Engineer: This site mixes greasy patches with exposed acidic side chains, so a binder has to cover the former without leaving the latter buried and unpaired. The target is a DUF1488 domain-containing protein from Roseateles.

Target sequence: MRLFKSVDFRHECRVSASATGLAKACVDFSASGALLVWIATVNRSEQVFELEGSTYRADDESEREAVIRAVSMAIDTAIAAA

Starting nanobody: QVQLVESGGGLVQAGGSLRLSCAASGFTSSGVYLHWYRQAPGKEREWVAAINWGSDTTHYADSVKGRFTISRDNAKNTVYLQMNSLKPEDTAVYYCNVVKLKPGLGSQNYWGQGTQVTVSS

Analyst: Every structure and outcome here is computed, not measured. Numbering runs sequentially along each chain. The binder's Tyr33, in CDR1, and Leu101, in CDR3, lie against a target helix, while its framework meets the target's Thr55, Tyr56, Asp59 and Asp60.

Engineer: Is the Y33R mutant a tighter or a looser binder than the start?

Analyst: Far looser, as predicted. Tyr33 rests against the target's Met73 and Asp76 and hydrogen-bonds to the latter. Arginine might seem to suit that acid, but it yields no reliable pose, suggesting that charge cannot replace the phenol's fit.

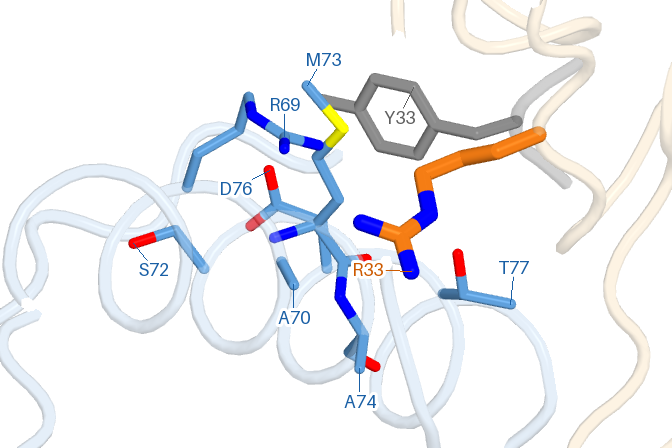
Y33R is overlaid on the earlier pose, with the old side chain gray, the new one orange, and target residues, including Met73 and Asp76, blue. Dashes in these pictures mark polar contacts in a single prediction; the description keeps to bonds found in a majority of the models.

Engineer: With Y33A, G106E and S107D, is binding tightened or loosened?

Analyst: Greatly loosened, by the look of the prediction, with no settled pose. The tyrosine ring goes, and two CDR3 acids arrive near the target's Glu52. Lost packing and repulsion could both contribute.

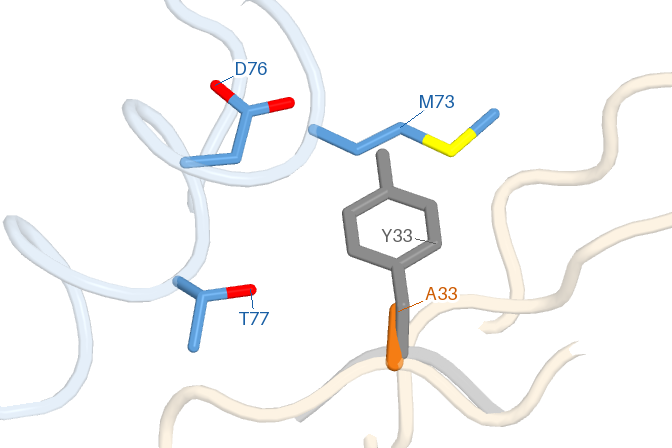
Y33A is overlaid on the earlier pose beside target Met73, Asp76 and Thr77.

Engineer: Is G31D an improvement?

Analyst: No, a large predicted step backward. Gly31 in CDR1 grazes the target's Asp76, Thr77 and Ala80, and the mutant cannot be placed reliably. Aspartate may crowd that helix or repel Asp76.

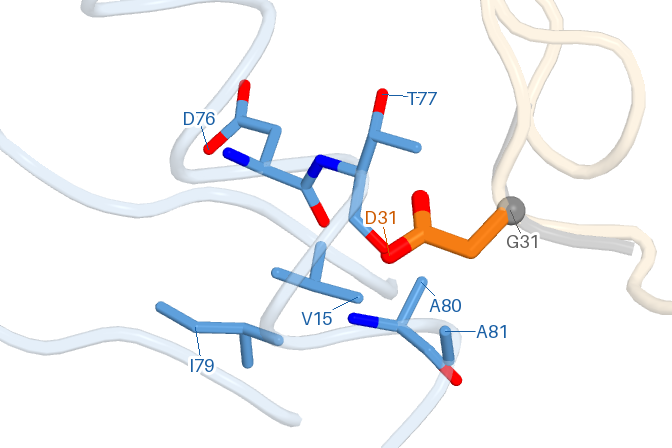
G31D is overlaid on the earlier pose near target Asp76, Thr77 and Ala80.

Engineer: Does binding get worse or better with G106R?

Analyst: Better, the model says, so this becomes the working design. Like the glycine, Arg106 only brushes the target's Glu52. Elsewhere, the binder's Ser63 gains a hydrogen bond to target Asp60, and its Trp111 settles against target Tyr56, so the benefit may be indirect.

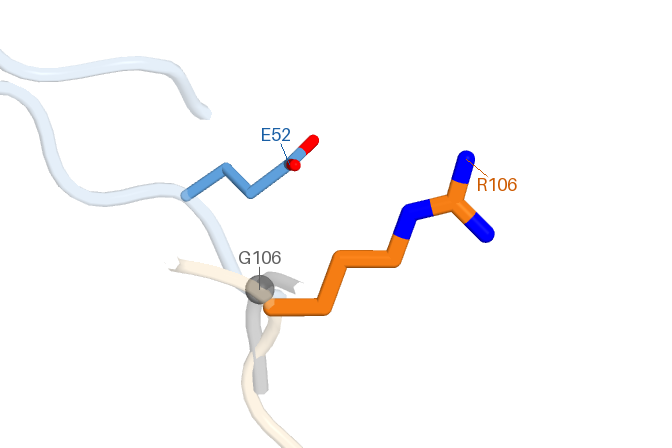
G106R is shown beside target Glu52.

Engineer: How does R106N affect the thermodynamic favourability of binding?

Analyst: It is computed to be about the same. Asparagine lies more fully against the target's Glu52 than arginine does, so positive charge seems unnecessary in this setting. Arg106 stays.

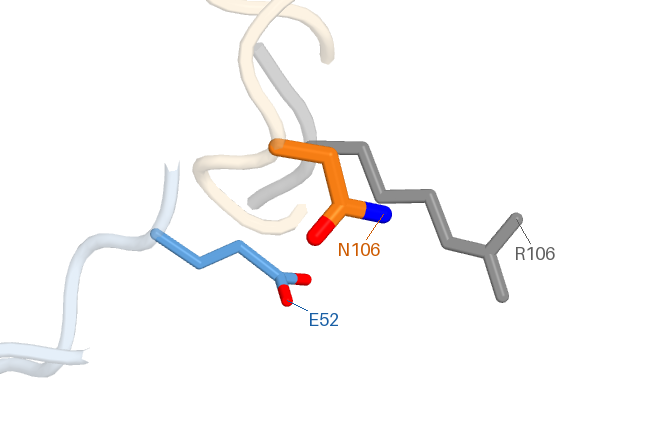
R106N is shown beside target Glu52.

Engineer: Is Y33W tighter or looser than the working design?

Analyst: Neither; predicted affinity roughly matches. The pose differs, however: tryptophan meets the target's Val37 and Ser54 instead of Met73 and Asp76. The tie therefore doesn't show that it can do tyrosine's job, and Tyr33 stays.

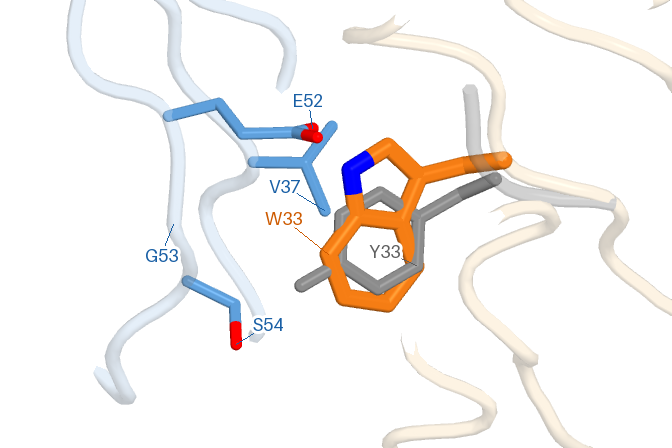
Y33W is shown near target Val37 and Ser54, with the old binder laid onto the new pose.

Engineer: Does S107A tighten or loosen binding?

Analyst: It loosens it, going by the model. Ser107 hydrogen-bonds to the backbone of the target's Glu52. Alanine still bonds there through its own backbone, while binder Glu46 loses its packing against target Ala58. The missing hydroxyl may matter, but the cause is unclear.

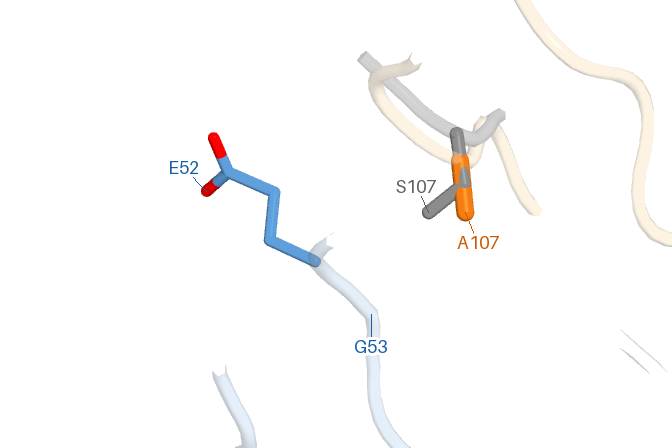
S107A is shown beside target Glu52 and Gly53.

Engineer: Do G31S, Y33D and A50Y together improve on the working design?

Analyst: No, they are a large predicted setback, with no dependable pose. In the working design, Gly31's backbone bonds to target Thr77, and both Tyr33 and CDR2's Ala50 touch target Met73. An acid facing target Asp76, or extra bulk at the other two positions, could spoil that arrangement.

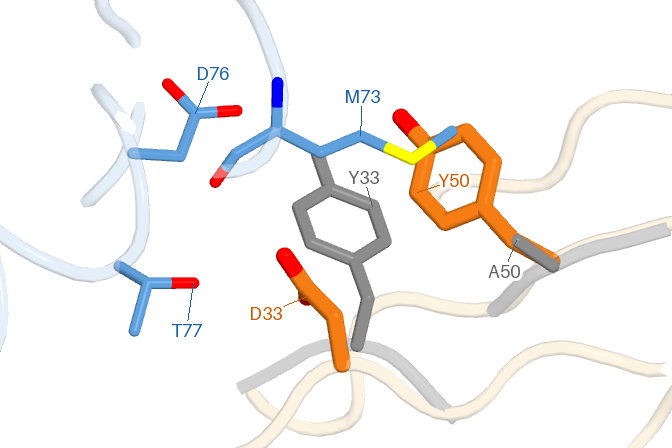
Y33D and A50Y are overlaid on the earlier pose near target Met73, Asp76 and Thr77.

Engineer: Is binding worse or better with G31D, L101S and S107G?

Analyst: Much worse is the prediction, and no clear pose emerges. The changes affect contacts with the target's Thr77, Ala78 and Glu52 backbone. G31D is damaging alone in the starting design, so it could be enough here.

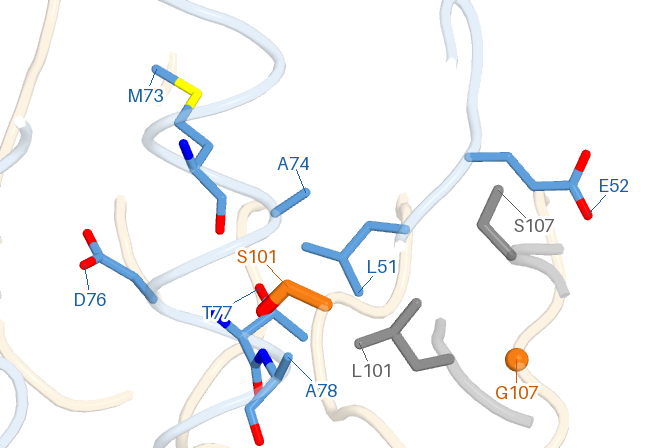
L101S and S107G are overlaid on the earlier pose near target Glu52, Thr77 and Ala78.

Engineer: What does Y33F do to the favourability of binding?

Analyst: It drops sharply in the model, leaving no trustworthy pose. Phenylalanine keeps the ring that meets target Met73 and lacks only the hydroxyl, which suggests that the hydrogen bond to target Asp76 anchors this pose.

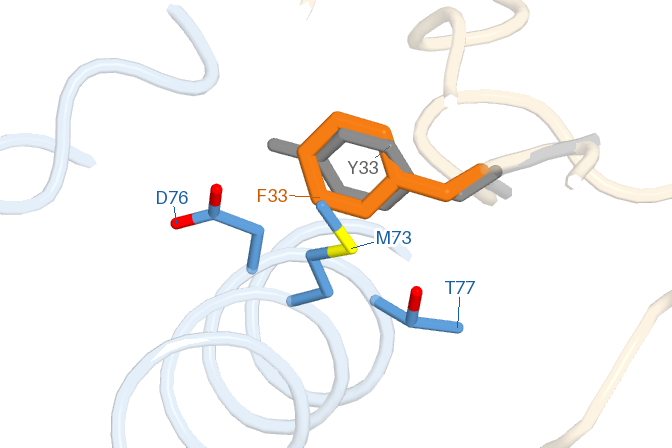
Y33F is overlaid on the earlier pose beside target Met73 and Asp76.

Engineer: Is the mutant with Y33F, L101P and S107N tighter or looser?

Analyst: It is predicted to be far looser, and its placement is uncertain. Losing the tyrosine hydroxyl may suffice, though proline could also distort CDR3 near target Thr77 and Ala78, and asparagine could disturb the bond to target Glu52.

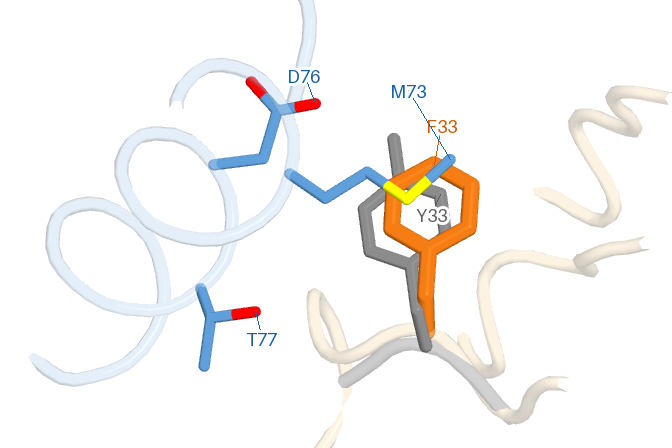
Y33F from this combination is overlaid on the earlier pose near target Met73, Asp76 and Thr77.

Engineer: With L101S alone, is binding tightened or loosened?

Analyst: Seemingly neither, as modelled. Leucine touches target Thr77 and Ala78, whereas serine touches Ala74 and Thr77. The binder's Pro103 picks up target Phe49 and Ala78, and its Gly104 gains a backbone bond to target Glu50, perhaps compensating. Leu101 stays.

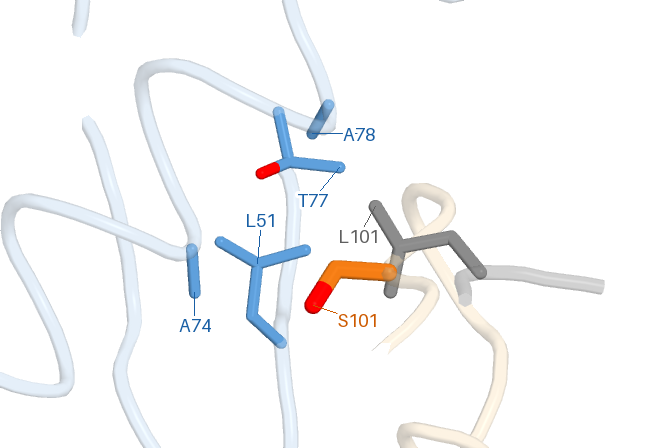
L101S is shown with target Ala74, Thr77 and Ala78.

Engineer: Is V32T an improvement?

Analyst: Yes, a predicted improvement, and it joins the working design. Either residue at this CDR1 position only skims target Thr77, so local contacts don't explain it. In CDR3, Leu101 gains packing with target Ala74, Pro103 with target Leu51, and Gly104 a backbone bond to target Glu50. Binder His35 loses target Met73.

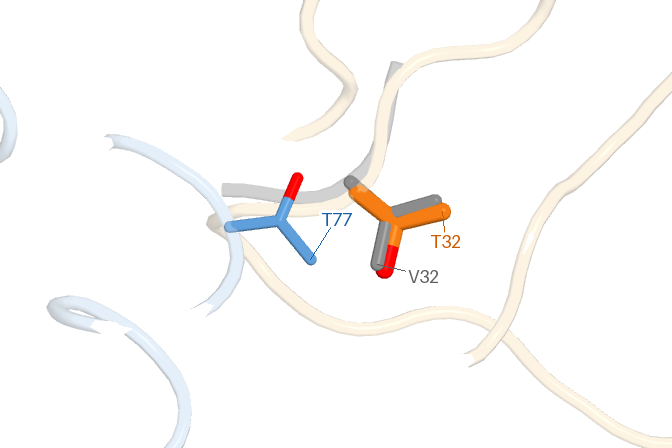
V32T is shown beside target Thr77.

Engineer: Does binding get worse or better with V99A, L105G and S107F?

Analyst: Better, by prediction, and all three CDR3 changes carry forward. Position 99 has no lasting target contact before or after. Gly105 makes a backbone-to-backbone bond with target Glu52, which leucine only grazed. Phe107 also bonds to that backbone and, unlike serine, nestles against the target's Trp38, Leu51, Ala74 and Thr77.

Binder Asn109 gains a bond to target Ser54 and His35 regains target Met73, while binder Trp47 loses a backbone bond to target Tyr56 and Leu101 leaves target Ala74 and Thr77. Covering a greasy patch while pairing with a strand plausibly helps, but no single change can take the credit.

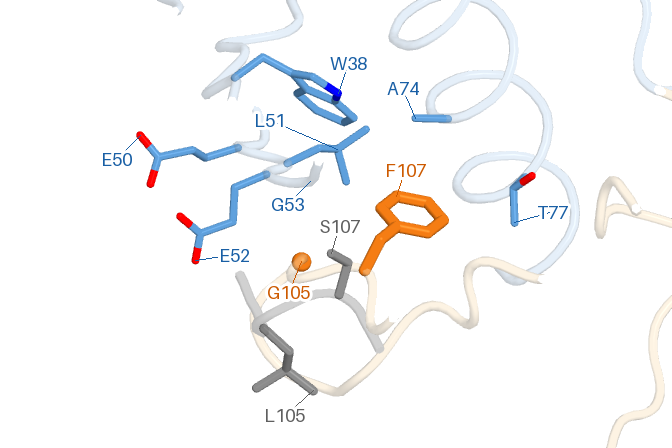
S107F and L105G are shown with target Trp38, Leu51, Glu52, Ala74 and Thr77.

Engineer: How do G105M, R106Y and F107L affect the favourability of binding?

Analyst: It falls steeply in the prediction, with no convincing pose. Arg106 by now forms a salt bridge with target Glu52, which tyrosine cannot make. Methionine may also hinder the backbone pairing, and leucine may fit the patch by target Trp38 less well.

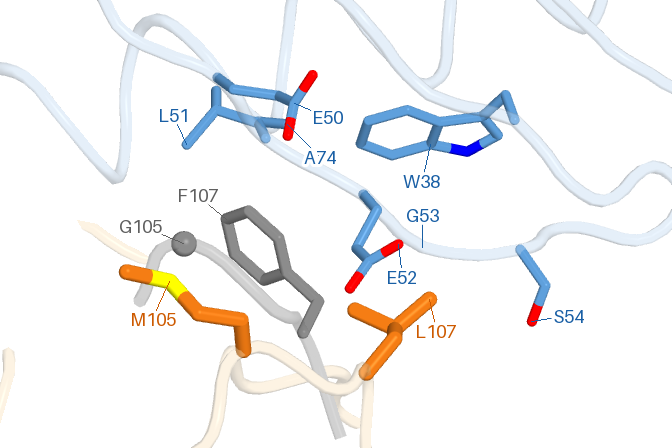
F107L and G105M are overlaid on the earlier pose near target Trp38, Leu51 and Glu52.

Engineer: Is R106G tighter or looser?

Analyst: Far looser, as computed, and the pose is unresolved. Glycine gives up arginine's packing and salt bridge with target Glu52. The starting design holds a pose with glycine here, so the position seems to matter more in the remodelled loop.

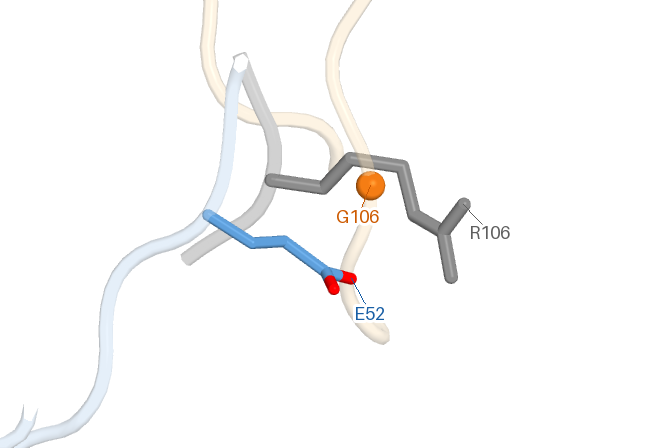
R106G is overlaid on the earlier pose beside target Glu52.

Engineer: Does R106M tighten or loosen binding?

Analyst: It is expected to loosen it greatly, again without a reliable pose. Methionine is long enough to lie along target Glu52 but is uncharged, suggesting that this loop needs the polar interaction.

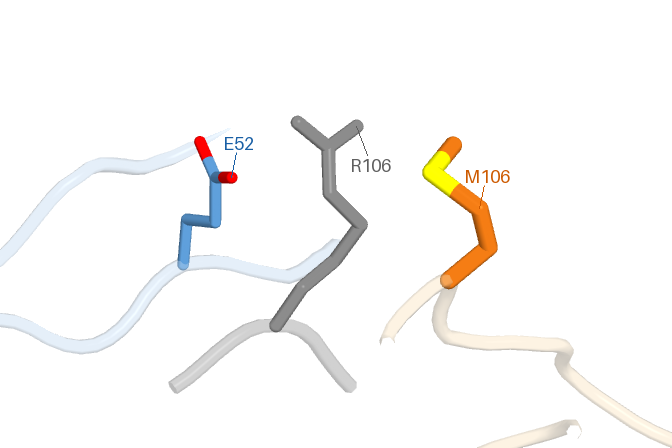
R106M is overlaid on the earlier pose beside target Glu52.

Engineer: Do G31V, Y33L and F107A improve on the working design?

Analyst: No, they are a large predicted step backward, with no clear placement. Valine adds bulk near target Thr77, leucine cannot bond to target Asp76 as tyrosine does, and alanine removes the ring from target Trp38 and Leu51. Their shares cannot be separated.

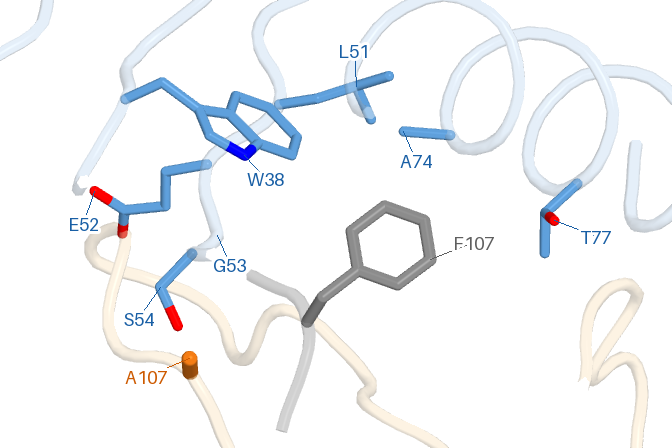
F107A is overlaid on the earlier pose near target Trp38, Leu51, Ala74 and Thr77.

Engineer: Which design is best overall?

Analyst: The one carrying V32T, V99A, L105G, G106R and S107F. It is predicted to bind far better than the start, with a confidently modelled interface.

Final sequence: QVQLVESGGGLVQAGGSLRLSCAASGFTSSGTYLHWYRQAPGKEREWVAAINWGSDTTHYADSVKGRFTISRDNAKNTVYLQMNSLKPEDTAVYYCNVAKLKPGGRFQNYWGQGTQVTVSS

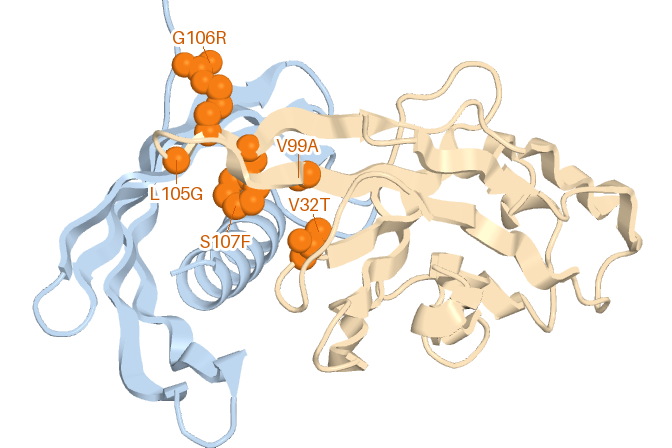
The final complex has the target in pale blue and the binder in pale orange, with side chains that differ from the start as orange spheres.

Engineer: What does this target want from a binder?

Analyst: Along the helix, the predictions favor tyrosine at binder position 33, covering target Met73 and bonding to Asp76, and keeping glycine at 31. Threonine is preferred to valine at 32, while 101 tolerated serine when that was changed alone.

Along the strand, they favor the binder's Gly105, Arg106 and Phe107 together: backbone bonds and a salt bridge to target Glu52, plus an aromatic ring against target Trp38 and Leu51. The framework's Tyr37, Arg45 and Trp111 meet target Tyr56, and its Lys43 pairs with target Asp59, though those positions are untested.

They argue against phenylalanine or arginine at binder position 33, aspartate at 31 and, once the salt bridge has formed, glycine or methionine at 106.